A nanobody against a charged helical surface of a Fis family regulator

A surface that mixes opposite charges with small hydrophobic patches poses a chemical problem for a binder. Covering a charged group strips away its water, a cost that a well-placed polar partner can repay, yet a side chain suited to one charge may be repelled by the next. The site considered here, on a Fis family transcriptional regulator from Caballeronia terrestris, is of this kind, with acidic, basic and nonpolar residues spread over helices and adjoining loops.

The target sequence is: MKKVSHPLKVGMQGAAVVRLHDALQLCLDLGVLLAESPRGRAQFALALAHDRARALYGDATATLVDRFQGERRLLINGEVDAAVADALNELMRGWDSATLH

The starting nanobody is: QVQLVESGGGLVQAGGSLRLSCAASGRTPFIYAMGWFRQAPGKEREFVAAIIISDGSTYYADSVKGRFTISRDNAKNTVYLQMNSLKPEDTAVYYCAALTYLTDEVYLERHYLYWGQGTQVTVSS

Co-folded model of the target and the binder:
């Protein structure tokens, strides 16, 4: 998977935002986000797909970034900074390594 | 992000009433439920009431059933807690909280990511 860049925030559009969408979808699929709520993961998979179809950092995307930040004890502001991007990229690197084995 | 602002706390005599308000702003379309929690000095924070924003379904702690009513005004993105027949044991800081995904466990505070600063309610005997 391609790396997540930063900074990213609500209202941005384009390929960099779609890379974020794919990273967040992987987190939902793996149960890294909303681990205790399969229904919540399903709800947000649909909402995230709507943002992705528009290549838009929309409210669903920002809400999932909030959740990622909260679960990792980062500042909760709905924006992708270096810390959020690095954490997402580290998770994707670990997943890519695991699937090659 | 979701911002929550509580108001309506204060000092009241036992048997009296207060109405708390919580206004939400920001990513409010993703709010599934809003809840009230309270924390008395030296005690753990406890669930008071919650409302499902989409259909108005309500949930109450046993200790407040029949005395407290949670309601919503979706046009203002605001929820209210009407507290009647107040008792000294209702004395606490009351926190508004918001939950942004589907769950059957709206009484569990670990699901709530967004919290207000709290408002003090003091019920004198």
């Amino acid at each position: 998977m391609k790396k997540v860049s930063h900074p990213l925030k609500v209202g941005m559009q384009g390929a960099a935002v779609v890379r974020l969408h794919d990273a967040l979808q992987l987190c939902l699929d793996l149960g890294v986000l909303l681990a205790e709520s399969p229904r919540g993961r399903a709800q947000f998979a649909l909402a995230l797909a709507h943002d992705r179809a528009r290549a838009l950092y929309g409210d669903a995307t920002a809400t999932l970034v909030d959740r990622f930040q909260g679960e990792r004890r980062l500042l909760i502001n709905g924006e992708v900074d270096a810390a959020v991007a690095d954490a997402l990229n580290e998770l994707m690197r670990g997943w890519d390594s695991a699937t090659l084995h | 992000q979701v911002q929550l602002v509580e108001s309506g706390g204060g000092l009241v005599q036992a048997g009296g009433s207060l109405r708390l308000s919580c206004a939400a702003s920001g990513r409010t379309p993703f709010i599934y439920a809003m809840g009230w929690f309270r924390q008395a000095p030296g005690k753990e924070r406890e669930f008071v009431a919650a409302i499902i924003i989409s259909d108005g379904s309500t949930y109450y702690a046993d200790s407040v059933k029949g005395r407290f009513t949670i309601s919503r005004d979706n046009a203002k993105n605001t929820v209210y807690l009407q507290m009647n027949s107040l008792k000294p044991e209702d004395t606490a800081v009351y926190y508004c909280a918001a939950l942004t995904y589907l769950t059957d466990e709206v009484y569990l505070e670990r699901h709530y990511l967004y919290w207000g600063q709290g408002t003090q309610v003091t019920v004198s005997s």

Residues are numbered sequentially along each chain, not by an antibody convention. All structures and effects described here are computed, and none has been confirmed by experiment.

At the start, the binder's CDR1 lies against target residues Phe44, Asp59, Ala60, Ala62, Thr63 and Asp66. Its CDR3 reaches from the target's Leu34, Glu36, Ser37, Arg39 and Gln43 to Asp66, Arg67 and Ile76, while framework Gln1 rests on target Asn77. Mutations are always in the binder, and each variant is compared with its parent, the best design up to that point.

The first variant changes Arg27 to Lys in CDR1. The arginine lies against target Asp59, Ala62 and Thr63, hydrogen bonds to Thr63 and forms a salt bridge with Asp66. The mutation is predicted to impair binding and is set aside. Lysine pairs with Asp59 but loses the other partners, which suggests that the broad guanidinium group spans this helix better than a compact amine does.

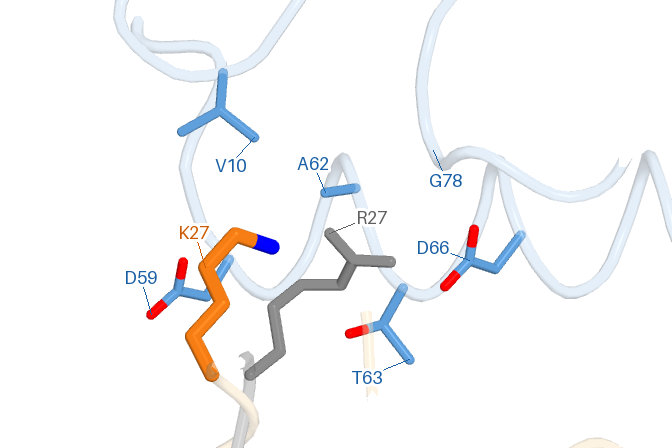
Arg27 to Lys near target Asp59, Thr63 and Asp66, with the old side chain in gray, the new one in orange and target residues in blue. Here and below, any dashes link polar atoms that lie close in one sampled model; the text goes by what most predictions agree on, which may be fewer bonds.

In CDR3, Tyr114 both contacts and hydrogen bonds to target Asp66. With Tyr114 to Asn, the design ranks far lower. Asparagine holds no lasting contact, and a new backbone hydrogen bond from binder Gln1 to Asp66 does not compensate. Although asparagine can donate hydrogen bonds, it is probably too short to do so from here.

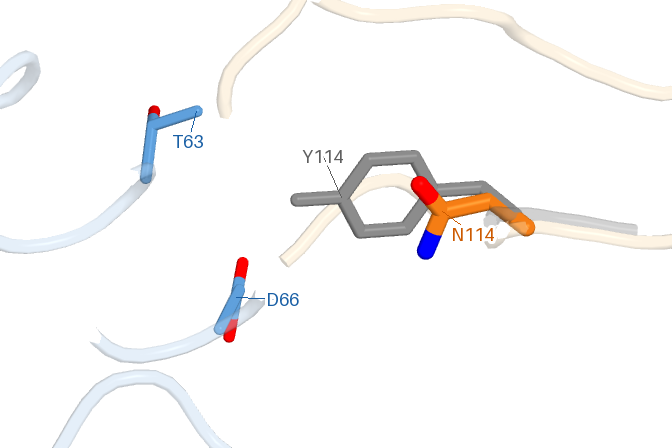
Tyr114 to Asn, shown with target Thr63 and Asp66.

Tyr101 to Gly removes a CDR3 side chain that lies against target Leu34, Ser37 and Arg67 and hydrogen bonds to Arg67. Predicted binding is essentially unchanged, and the parent is retained. Glycine only grazes Gly40, Gln43 and Phe44, but other binder residues adjust: the Thr100 backbone bonds to Arg67, Phe30 reaches Ala47, and Gln1 bonds to the Asn77 backbone. These gains may offset the missing ring and some contacts lost by its neighbours in the loop.

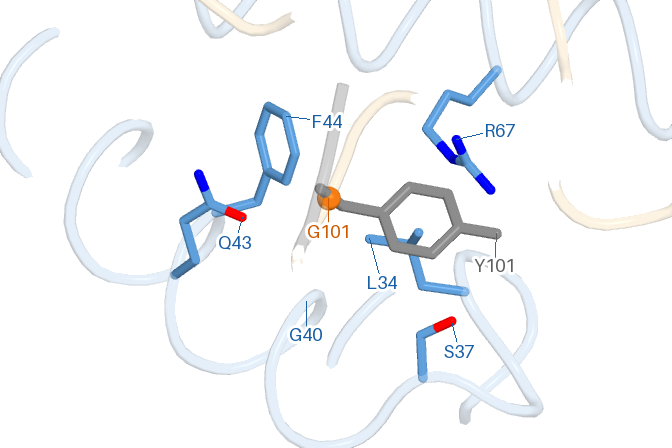
Tyr101 to Gly among target Leu34, Ser37, Phe44 and Arg67.

His111, also in CDR3, only brushes target Glu36 and Arg67. Changing His111 to Arg is predicted to improve binding, and this variant becomes the parent. The arginine lies along Glu36 and forms a salt bridge with it, displacing binder Arg110 from that role, and makes a backbone hydrogen bond with Arg67. Binder Tyr101 now also contacts and hydrogen bonds to Glu36. A long, reliably positive side chain seems to help organize the loop around this carboxylate.

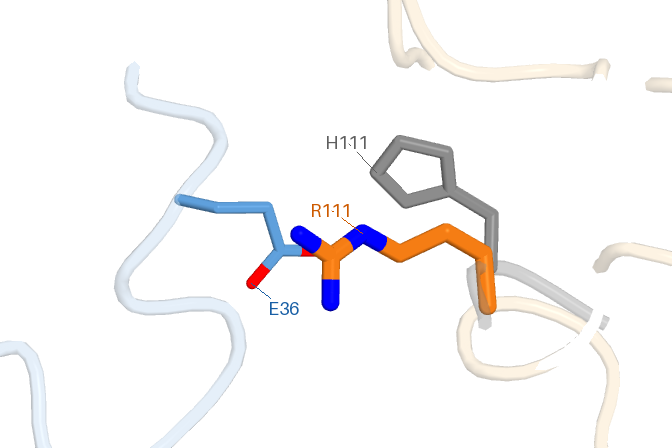
His111 to Arg beside target Glu36.

The next variant combines Ser54 to Asp in CDR2 with Leu102 to Ile in CDR3. Ser54 has no stable contact, whereas Leu102 rests on target Arg39 and Gln43 and makes backbone hydrogen bonds with Ser37 and Gln43. The pair ranks higher, and both mutations are carried forward. Asp54 remains free of the target, Ile102 keeps the leucine's partners, and binder Glu105 comes to lie against Glu36. These small differences do not clearly explain the gain, and neither mutation can be credited alone.

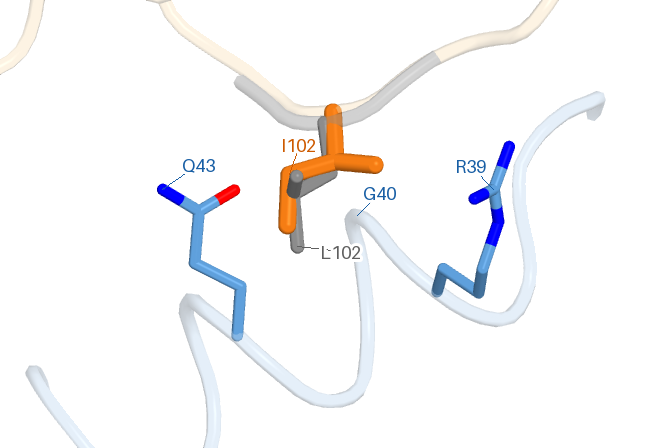
Leu102 to Ile with target Arg39, Gly40 and Gln43.

Arg111 to Asn puts a short, neutral side chain in place of the one paired with target Glu36. This variant is predicted to bind more weakly. The backbone hydrogen bond with Arg67 survives, but the salt bridge and the contact with Glu36 disappear, so the value of arginine probably lies in its reach and charge.

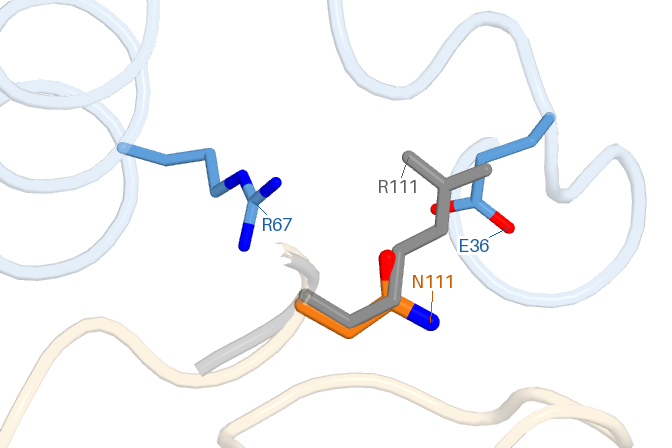
Arg111 to Asn near target Glu36 and Arg67.

Returning Arg111 to His tests the same Glu36 pairing with the original residue. The reversion ranks lower, and arginine stays. Histidine touches Glu36 and keeps the backbone bond with Arg67, while Arg110 resumes its salt bridge. However, binder Tyr101 and Thr103 both lose their hydrogen bonds to Glu36, supporting the idea that Arg111 favors a wider polar network.

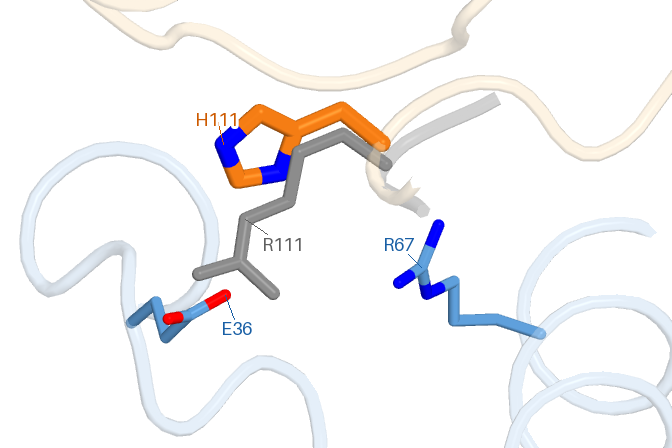
Arg111 to His, with target Glu36 and Arg67 drawn.

Asp104 in CDR3 forms a salt bridge with target Arg39. The mutation Asp104 to Phe is predicted to impair binding severely. The ring finds no lasting partner, and the binder also loses the backbone bond from Ile102 to Gln43 and the bond from Thr103 to Glu36. The charge pair likely anchors this whole stretch of the loop.

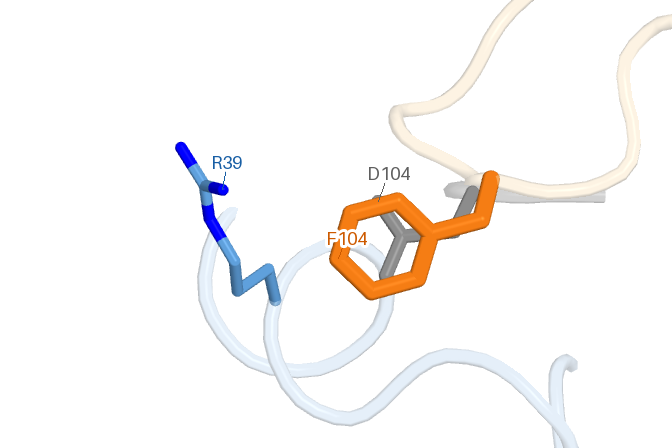
Asp104 to Phe beside target Arg39.

Two aromatic residues change together in Phe30 to Ser and Tyr101 to Lys. Phe30, in CDR1, covers target Phe44, Asp59 and Ala60; Tyr101 now lies against Leu34, Glu36, Ser37, Phe44 and Arg67 and hydrogen bonds to Glu36. The variant ranks far below the parent. No reliable binding pose emerges, so new contacts cannot be assigned. Losing both rings around Phe44 is a plausible cause, but their separate effects are unknown.

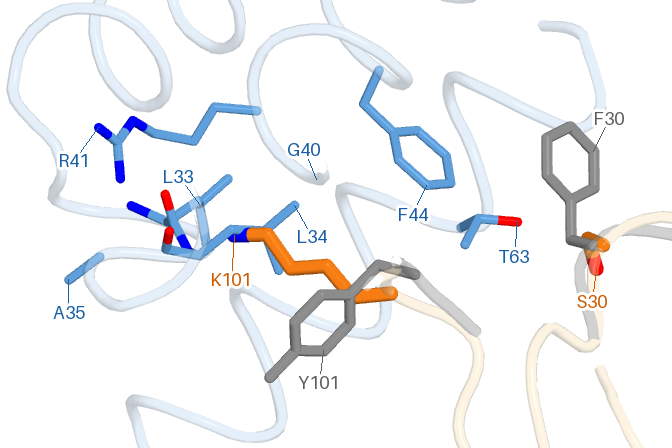
Phe30 to Ser and Tyr101 to Lys, laid onto the parent's pose near target Leu34, Gly40, Phe44 and Thr63.

Glu105 to Val replaces a CDR3 carboxylate that sits against target Glu36, close to a charge of its own sign. Weaker binding is predicted, and glutamate is kept. Valine makes no stable contact, and binder Arg27 loses a salt bridge that it makes with Asp59 in this parent. The contacts offer no clear explanation, but removing an apparent repulsion evidently need not help.

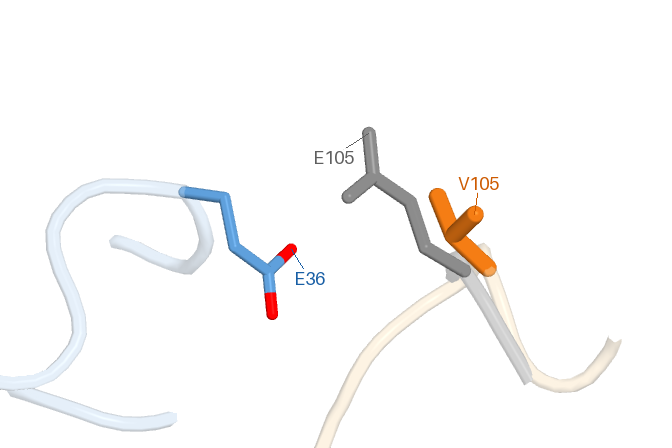
Glu105 to Val near target Glu36.

Tyr101 to Arg, made alone, exchanges the ring lying between target Leu34, Phe44 and Arg67 for a cation that could in principle pair with Glu36. The design ranks much lower and cannot be placed on the target with confidence. A positive charge may be poorly tolerated so near the target's Arg67 and its nonpolar patch, though without a pose this is conjecture.

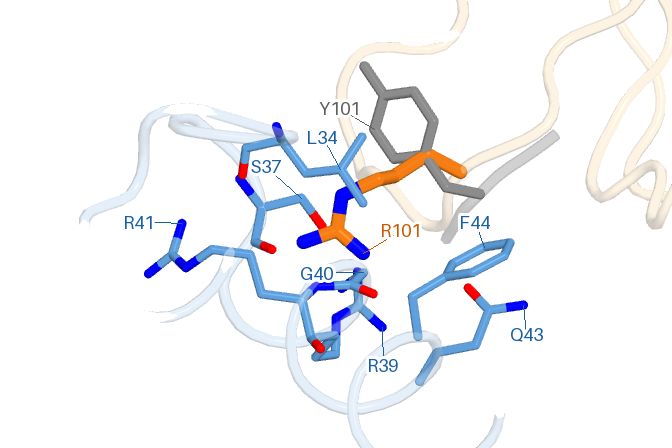
Tyr101 to Arg, laid onto the parent's pose among target Leu34, Ser37, Arg39, Gln43 and Phe44.

Another variant pairs Tyr101 to Phe with Tyr114 to Trp, altering the residues that hydrogen bond to target Glu36 and Asp66, respectively. Together they are predicted to impair binding greatly. Phe101 still touches Leu34, Ser37 and Arg67, and Trp114 lies on Asp66 and Ile76, but neither hydrogen bonds to its acid. Aromatic bulk appears insufficient, although this variant cannot apportion the loss.

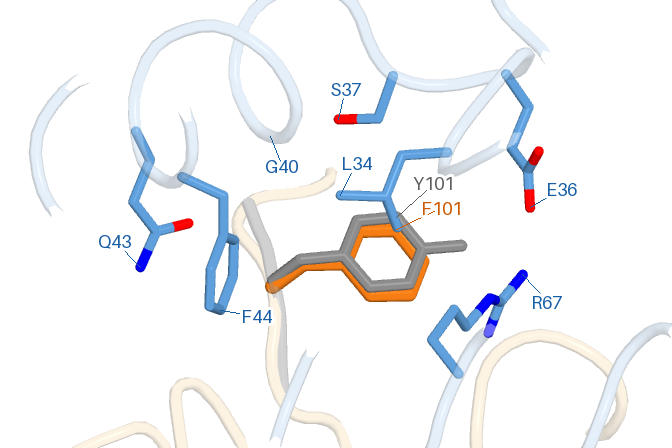
Tyr101 to Phe with target Leu34, Glu36, Ser37, Phe44 and Arg67.

Tyr101 to Phe by itself removes only the hydroxyl that bonds to target Glu36. This variant, too, ranks far lower. The ring keeps most of its neighbours, but its hydrogen bond and its contact with Phe44 are gone, and binder Thr103 loses its own bond to Glu36. This mutation is thus enough for a large loss, leaving the effect of Trp114 unresolved. The earlier tolerance of glycine may reflect a parent in which Tyr101 did not yet engage Glu36, or the freedom of a loop without a ring to rearrange.

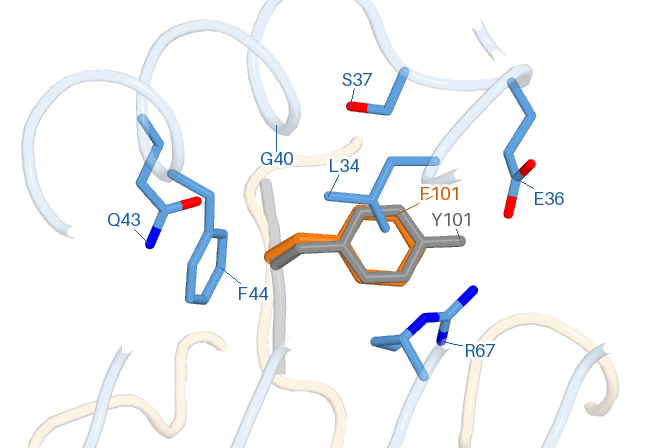
The single mutation Tyr101 to Phe among target Leu34, Glu36, Phe44 and Arg67.

Pro29 to Ser alters a CDR1 residue that has no stable contact with the target. The variant is predicted to bind more tightly and becomes the parent. Serine barely reaches Asp59, but binder Phe30 gains contact with Ala47, and Arg27 gains Ala62 while giving up its salt bridge with Asp59. The benefit is probably indirect, with release of the proline's backbone constraint letting the loop settle differently.

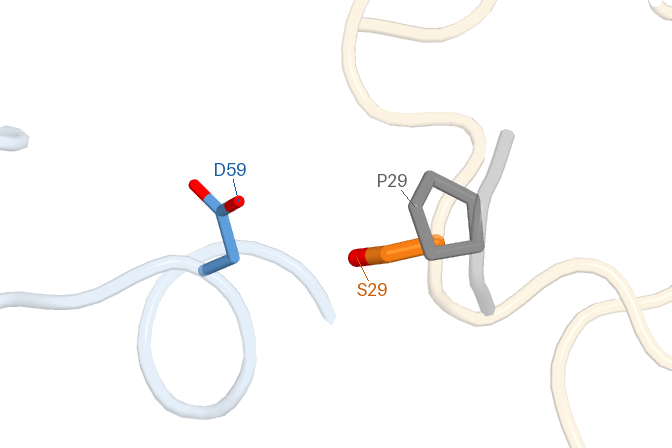
Pro29 to Ser near target Asp59.

Tyr101 to Ile and Arg111 to Leu together replace a hydrogen bond donor and a salt bridge partner of target Glu36 with aliphatic side chains. The result is a far lower rank. Ile101 touches Leu34, Phe44 and Arg67, and Leu111 keeps the backbone bond with Arg67, but neither engages Glu36. Losing polar partners for this acid is the likely cause, with the share of each mutation unknown.

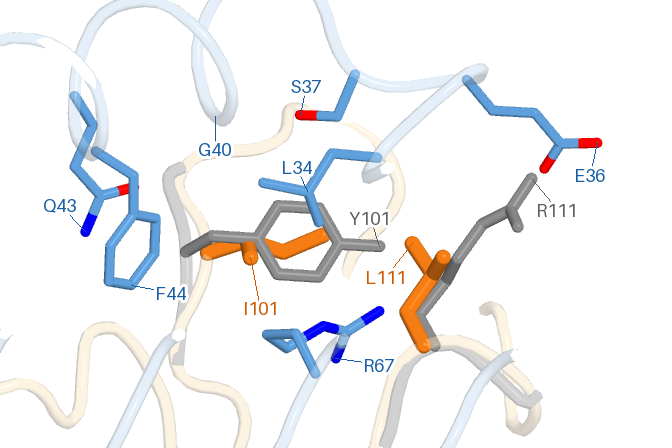
Tyr101 to Ile and Arg111 to Leu around target Leu34, Glu36, Phe44 and Arg67.

Arg27 to Trp is combined with Thr100 to Val. Arg27 lies on target Asp59 and Ala62 and pairs with Asp66, while Thr100, in CDR3, only skims Phe44, Thr63 and Arg67. Binding is predicted to be much weaker, and the parent stands. No dependable pose is obtained. Losing the cation on an acidic helix would fit the lysine result, but valine may contribute as well.

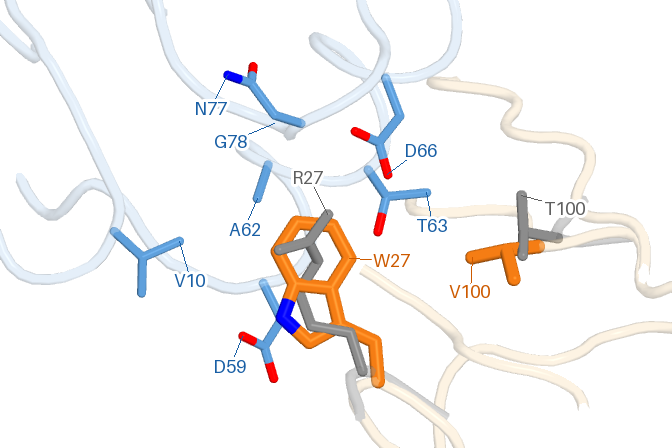
Arg27 to Trp and Thr100 to Val, laid onto the parent's pose near target Asp59, Ala62, Thr63 and Asp66.

The best design overall carries Pro29 to Ser, Ser54 to Asp, Leu102 to Ile and His111 to Arg. It ranks far higher than the starting nanobody, and its interface is predicted with confidence.

Its sequence is: QVQLVESGGGLVQAGGSLRLSCAASGRTSFIYAMGWFRQAPGKEREFVAAIIIDDGSTYYADSVKGRFTISRDNAKNTVYLQMNSLKPEDTAVYYCAALTYITDEVYLERRYLYWGQGTQVTVSS

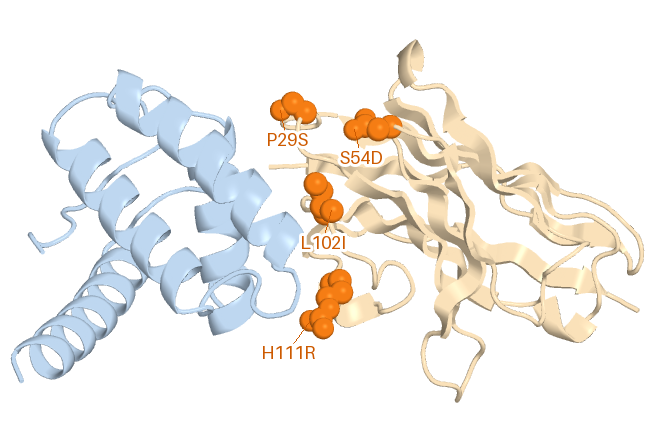
The final complex, with the target in pale blue, the binder in pale orange and side chains that differ from the start as orange spheres.

The predictions favor a binder that gives this target's charges specific partners. Target Glu36 is best served by arginine at binder position 111 and tyrosine at 101, supported by Thr103. Target Arg39 calls for the carboxylate of Asp104, and Asp66 for Arg27 and the hydrogen bonding ring of Tyr114. Between these anchors, Phe30 covers target Phe44 and Ala47, Ile102 provides packing and backbone hydrogen bonds near Gln43, and Leu113 rests on Asp66 and Arg67, although the need for these side chains is not tested separately. Serine is preferred to proline at 29, and glutamate to valine at 105 despite the nearby acid. The predictions disfavor shortening the side chains that reach the target's acids, replacing charged anchors with hydrophobic groups, and, once the Glu36 network has formed, removing the hydroxyl or introducing a cation at position 101.